Side-chain choices for a nanobody against alpha-IPM isomerase

The starting design is a nanobody that sits across several helices and a C-terminal loop of alpha-IPM isomerase from Alphaproteobacteria. All structures and binding outcomes here are in silico predictions, not measurements.

Target: MTRILARGVIRAFGDDVNTDYIVPSRRKKETIDPERLRHFMFEDIEPDFFASLTDSTILCAGTNFGCGSAMEVAVTVPISAGVRAVVARSFARTYQRNAINNGLLTLKADTSALPANEEARIVEDAGEILVEAASGVTVRCDPMPEFVIDMIRHGGLLEYLKAHGRFPEQRA

Starting nanobody: EVQLVESGGGLVQPGRSLTLSCAASGFNWQSLAAGWYRQAPGKQRELVAAITNSQRVIADSVKGRFTISRDNAKNSIYLQMNSLRPEDTALYYCAAFPLDTKGLYWGQGTQVTVSS

Modelled complex:
């Protein structure tokens, strides 16, 4: 039976989405609170981006998502704004690390076929992870170990540690 | 081969301090999670402190007395134990959680005995 990892409306970006595009550095001078910063998310690319969002969003992007400065707010702000997952051709290593720590699902896939502004769901079955758009378009993601999925579903490594009092262990 | 080596354990009087060290070898440190566990006689192993790239988690039983730190250049983590109590007596284990492996790596443990 299929397990749903995330749902949302697809919002698409290109390559090299820098953390300064996700959260403009000038706005960080005023506050570090993700609930206040989310109003400025992506504003240099798309004015009023946060206001245009629905309850849940899946970001879709090209190569090197999250490049630039290693900013934890570049993860926590999207989470606060209702971003449930990011699907991209590749991620900056530091972005993926921050995402795992904070519970943001990041998946590698060939995103060229994914339709923007459509409802989609991300499903997992027997180790296969798929993005299924409402139009019927389906894209296969790179696999993810079960213990990583479990960690993200608990709100990330930090929340997992707080809740369970131990690191996650991979089953044999 | 990944290897973790603890040091710094021993016999101390209550109220004193100890610093435990854990050095990793065969392991390319990538700012991954690591921590300290302890196991007292007849008890389950418990996490005492953990460190991620951005944050630290300290068990409630030792909060305010123990701190954890990391030196990425030396591939080492440290547990600073202050105001030691007899109930802190345990075998202390270093653990590493590198993202590029199957799970946790463990050291052999170092004994801390707090004798009143």
């Amino acid at each position: 039976m299929t397990r749903i990892l995330a749902r949302g409306v697809i919002r698409a970006f290109g390559d090299d989405v820098n953390t300064d595009y996700i959260v403009p550095s000038r706005r960080k001078k005023e506050t570090i609170d993700p609930e206040r910063l989310r109003h400025f998310m992506f504003e240099d690319i798309e004015p009023d981006f946060f206001a245009s969002l629905t309850d849940s969003t899946i970001l879709c992007a090209g190569t090197n998502f999250g490049c630039g400065s290693a900013m934890e707010v570049a993860v926590t702000v999207p989470i606060s704004a209702g971003v449930r997952a990011v699907v991209a051709r590749s991620f900056a290593r530091t972005y993926q690390r921050n995402a795992i720590n904070n519970g943001l699902l990041t998946l590698k896939a060939d995103t060229s076929a994914l339709p923007a502004n459509e409802e989609a769901r991300i499903v997992e079955d027997a180790g296969e992870i798929l993005v299924e758009a409402a139009s019927g378009v389906t894209v296969r993601c790179d696999p993810m170990p079960e213990f990583v999925i479990d960690m993200i579903r608990h709100g990330g490594l930090l929340e997992y540690l707080k809740a369970h009092g131990r690191f996650p262990e991979q089953r044999a | 081969e990944v290897q973790l080596v603890e040091s710094g354990g021993g016999l101390v009087q209550p109220g004193r301090s100890l610093t435990l060290s854990c050095a990793a070898s065969g392991f390319n440190w990538q700012s991954l999670a690591a921590g300290w566990y302890r196991q007292a006689p007849g008890k389950q192993r418990e996490l005492v402190a953990a460190i991620t790239n951005s944050q630290r988690v300290i068990a409630d039983s030792v909060k305010g007395r123990f701190t954890i730190s990391r030196d990425n250049a030396k591939n080492s983590i440290y547990l600073q134990m202050n105001s030691l109590r007899p109930e802190d007596t345990a075998l202390y284990y270093c653990a590493a959680f590198p993202l590029d492996t199957k799970g946790l790596y463990w050291g052999q443990g170092t004994q801390v005995t707090v004798s009143s």

Numbering is sequential along each chain, with no antibody scheme. The target's loop residue Phe167 nestles among binder Ala33, Tyr37, Ala50, Phe97 and Leu104. The binder's CDR2 lies along the target's helical Leu157, Leu158 and Leu161 and hydrogen-bonds to its Glu72, while CDR1 rests against its Arg97. All mutations are in the binder.

1. What does A34P+L104D do, given that Ala34 in CDR1 grazes target Phe167 and Leu104 in CDR3 packs against it? Predicted binding is greatly reduced, and no reliable pose emerges. Proline may distort the strand, and aspartate suits an aromatic face poorly, but their effects cannot be separated.

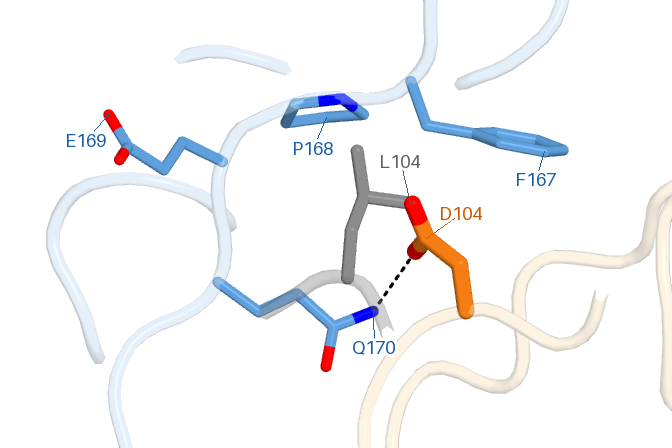
L104D beside target Phe167 and Glu169, with the old side chain gray, the new one orange and target residues blue. Dashes in these pictures mark polar contacts in a single prediction; some don't hold up in repeat predictions, and the text doesn't count them.

2. Ala50 in CDR2 also lies against target Phe167, so how does the longer side chain of A50M fare? The mutant ranks far worse and cannot be placed with confidence. Methionine probably needs space that the ring occupies.

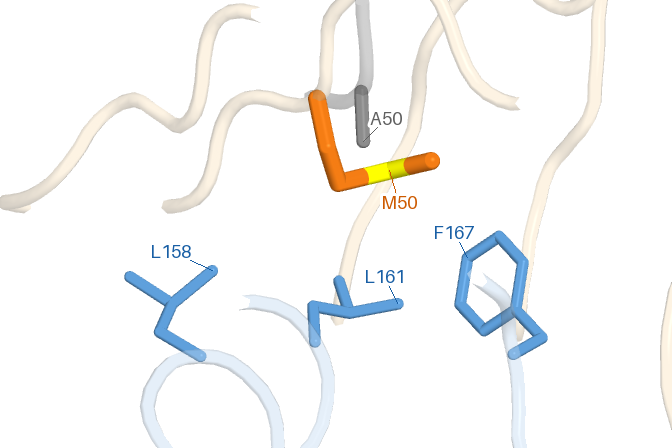
A50M with target Leu158, Leu161 and Phe167.

3. What about N53D, which adds a charge where CDR2 brushes target Asn98 and Asn101? Predicted binding is improved, and this becomes the parent sequence. Asp53 keeps both light contacts and just reaches target Arg97, so charge attraction is plausible, though the contact is slight.

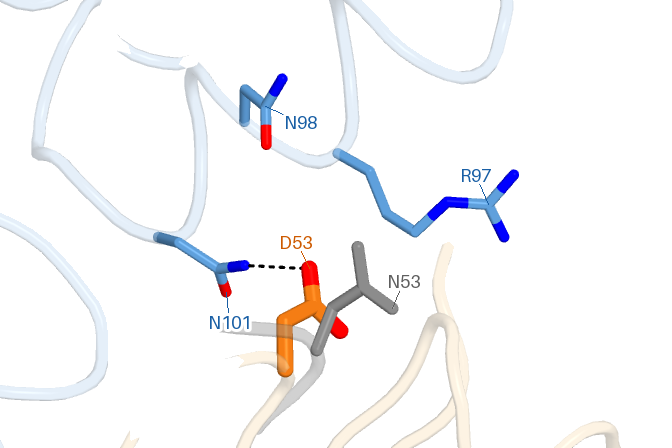
N53D with target Arg97, Asn98 and Asn101.

4. In CDR3, Thr101 skims target Pro145 and Phe147, while Leu104 meets target Phe167 and Glu169. What follows from T101M+L104V? The pair underperforms in silico. Met101 packs against target Ile100 and Val148, and Val104 keeps only Phe167. Other binder residues gain contacts on that loop, but Val57 loses target Leu161. The contacts alone do not explain the decline.

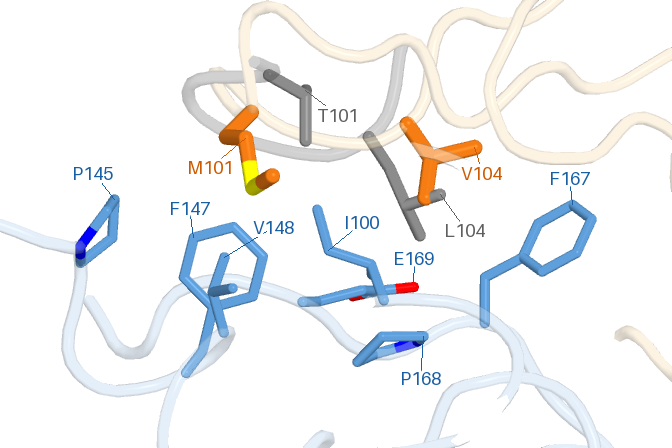
T101M+L104V with target Ile100, Val148 and Phe167.

5. Could A50Y pair an aromatic ring with target Phe167, where alanine now touches it? The mutation is computed to be highly unfavorable, leaving no dependable pose. As with methionine, crowding is the likely cause.

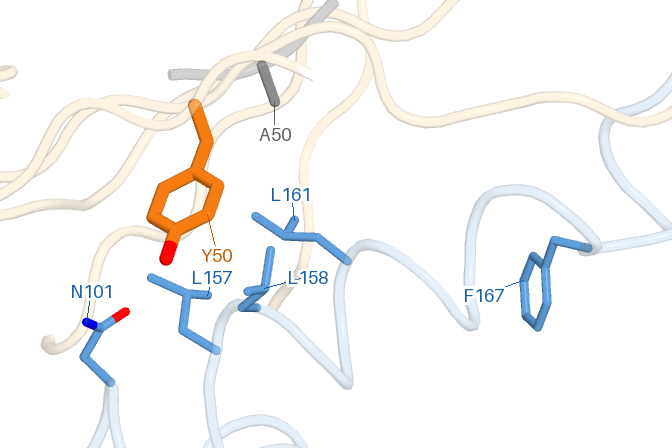
A50Y with target Leu157, Leu161 and Phe167.

6. Asp100 in CDR3 makes no lasting target contact, so how does D100F behave? It ranks far worse, with no convincing placement. Contacts offer no explanation, though aspartate may support the loop's shape or favor a solvent-facing position.

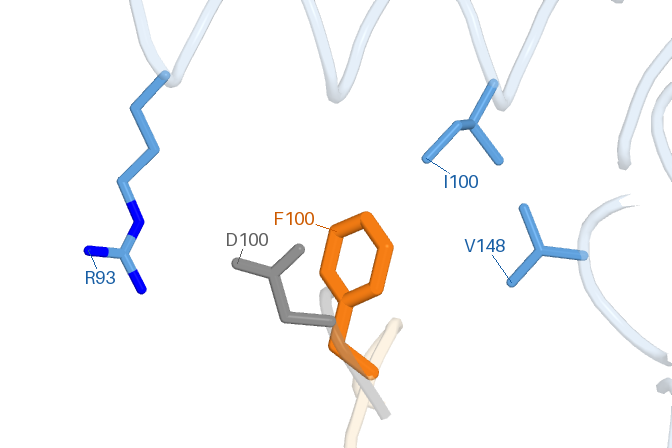
D100F with target Arg93, Ile100 and Val148.

7. What happens when A33F enlarges the CDR1 alanine resting on target Phe167? Predicted binding is sharply reduced, and the pose becomes uncertain. This wall of the pocket probably has no room for another ring.

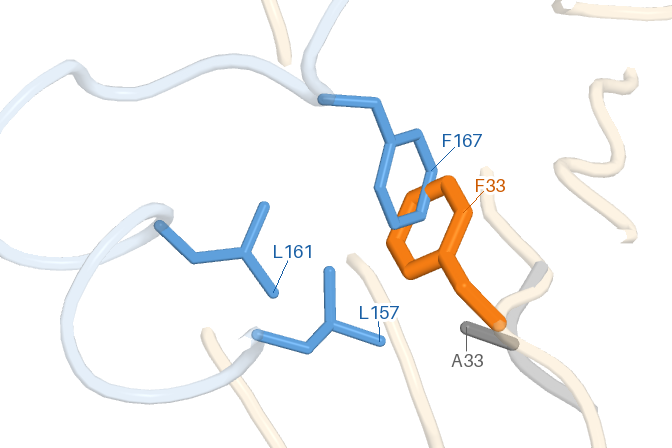
A33F laid onto the earlier design's pose, with target Leu157, Leu161 and Phe167.

8. And what of V57F, enlarging a CDR2 residue that sits on target Leu161? It outperforms the parent sequence in silico and is carried forward. Phe57 covers both Leu161 and Lys162 of the target, probably because the ring can spread over the leucine and the lysine's hydrocarbon stem. Elsewhere, CDR1 gains hydrogen bonds to target Arg97 and Asn98, while binder Ala33 loses its packing against Phe167.

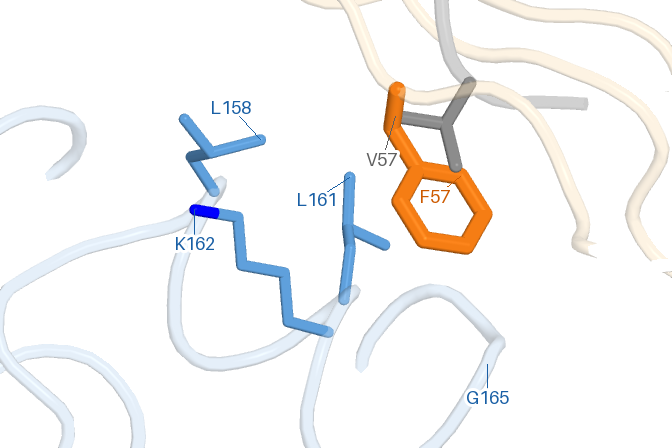
V57F with target Leu161 and Lys162.

9. Ala50 adjoins target Phe167, and Phe97 in CDR3 contacts target Phe147, Met151, Leu157, Phe167 and Pro168. How does A50R+F97Y rank? Far worse, and without a trustworthy pose. Arginine fits the pattern of crowding at position 50, and tyrosine's hydroxyl may be awkward in a nonpolar site, but neither is tested alone.

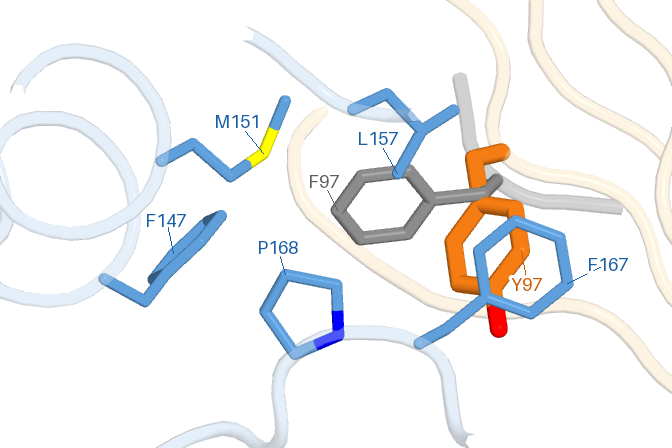
F97Y laid onto the earlier design's pose, with target Met151, Leu157 and Phe167.

10. In CDR2, Thr52 now only grazes target Leu157, and Asp53 target Asn98. What comes of T52I+D53N? The mutant ranks better and becomes the parent sequence. Ile52 packs against target Asn101, Leu157 and Leu158, while the restored Asn53 meets target Glu72 and hydrogen-bonds to Asn98. CDR1 trades backbone hydrogen bonds to target Arg97 for packing through Leu32. Isoleucine plausibly suits the leucines, and a neutral amide the nearby glutamate, but the credit belongs to the pair.

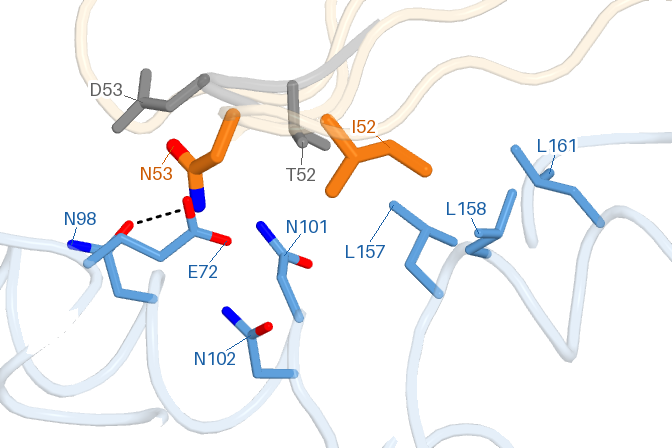
T52I+D53N with target Glu72, Asn98, Leu157 and Leu158.

11. Phe97 spans target Met151, Leu157, Phe167 and Pro168. What does the smaller, still hydrophobic F97V do? It is computed to be strongly unfavorable. Of those partners, Val97 retains only Phe167, probably leaving a cavity that new contacts elsewhere cannot offset.

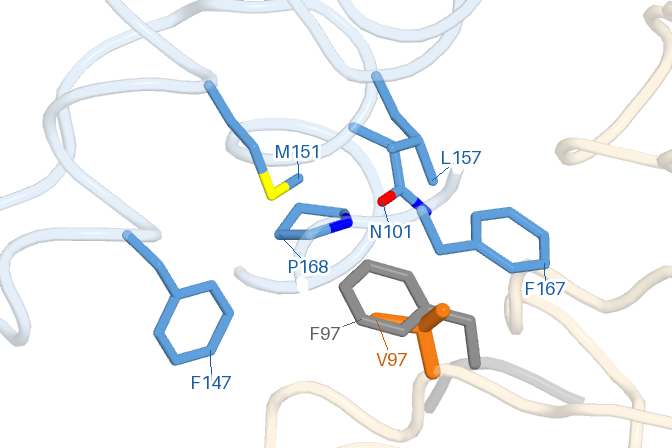
F97V with target Met151, Leu157, Phe167 and Pro168.

12. How does S54Y+Q55G fare in CDR2, where Ser54 hydrogen-bonds to target Glu72 and Gln55 leans on target Leu158? Predicted binding is much reduced. Tyr54 lies against target Glu72, Asn101 and Asn102 without that hydrogen bond, Gly55 scarcely reaches Leu158, and binder Asn53 loses Glu72. Any of these losses could contribute.

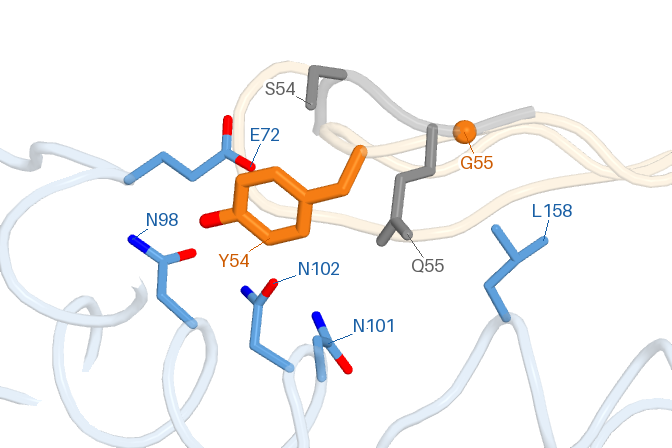
S54Y+Q55G with target Glu72, Asn101, Asn102 and Leu158.

13. What if F57T replaces the ring over target Leu161 and Lys162 with a small polar group? The mutant underperforms badly in silico. Thr57 leaves both partners and only brushes target Leu158, suggesting that this position needs hydrophobic reach.

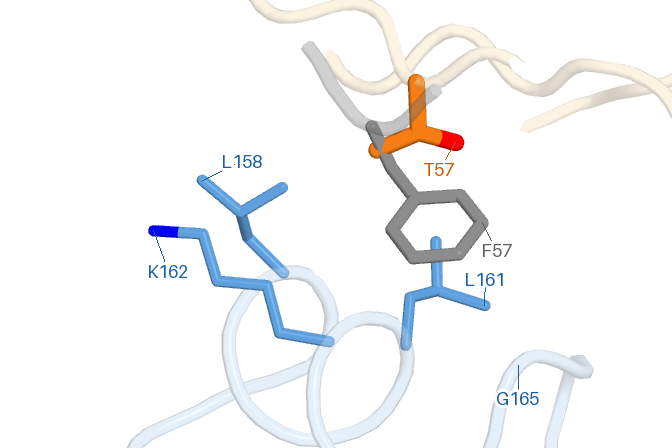
F57T with target Leu158, Leu161 and Lys162.

14. With Gln55 on target Leu158 and Phe57 on target Leu161 and Lys162, where does Q55G+F57V land? It ranks far worse. Val57 keeps only Leu161, and Gly55 makes little contact with Leu158. Thinner coverage of the helix is the likely cause, consistent with the earlier preference for phenylalanine over valine, though glycine's share is unknown.

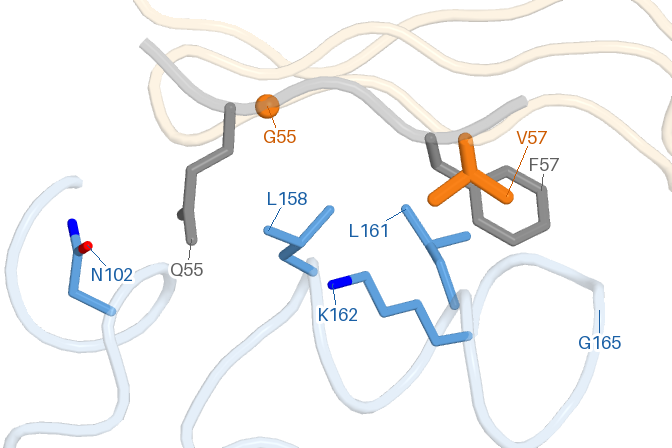
Q55G+F57V with target Leu158, Leu161 and Lys162.

15. Ser31 in CDR1 lightly touches target Thr94, Arg97, Asn98 and Asn101. What is the effect of S31G? Predicted binding is essentially unchanged, so the parent sequence stays. Gly31 still skims Arg97 and Asn98, suggesting that the serine side chain adds little.

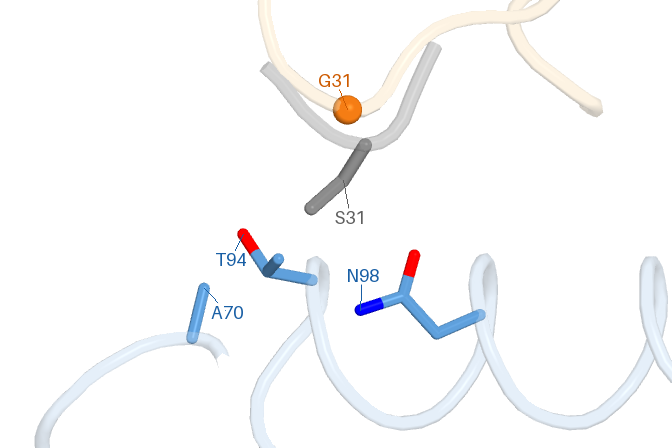
S31G with target Ala70, Thr94 and Asn98.

The best design is mutant 10, which ranks far better than the start and has a confidently predicted interface. It carries T52I+V57F, with position 53 back at asparagine.

Final nanobody: EVQLVESGGGLVQPGRSLTLSCAASGFNWQSLAAGWYRQAPGKQRELVAAIINSQRFIADSVKGRFTISRDNAKNSIYLQMNSLRPEDTALYYCAAFPLDTKGLYWGQGTQVTVSS

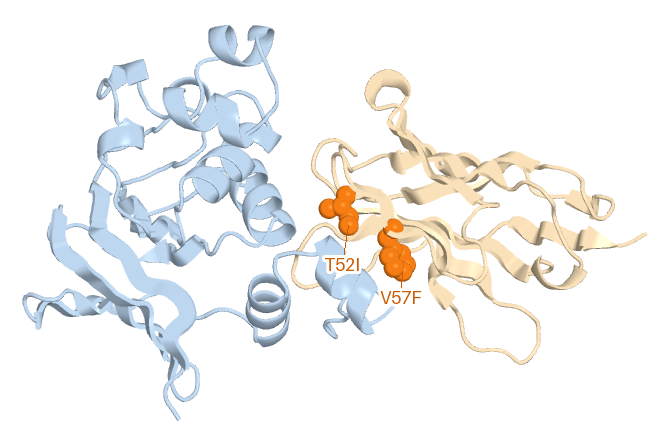
The final complex, with the target pale blue, the binder pale orange and the side chains of T52I+V57F as orange spheres.

What, then, does this target want? The predictions favor a snug pocket for its Phe167, built from binder Tyr37, Leu47, a small Ala50, a large aromatic Phe97 and a nonpolar Leu104, with Tyr37 also hydrogen-bonding to the target backbone. Along the target's leucine-rich helix, they favor an aromatic ring at binder position 57, accompanied by hydrophobic Ile52 and the long side chain of Gln55. At the polar edge, the best design uses Asn53 and Ser54 to hydrogen-bond to target Asn98 and Glu72, while its Leu32, Pro98 and Leu99 engage target Arg97.

The predictions argue against bulk at binder positions 33 and 50, smaller residues at 57 and 97, and phenylalanine at 100. Binder Pro34, Tyr54, Gly55, Tyr97, Met101, Asp104 and Val104 also warrant caution, although each is disfavored only as part of a pair.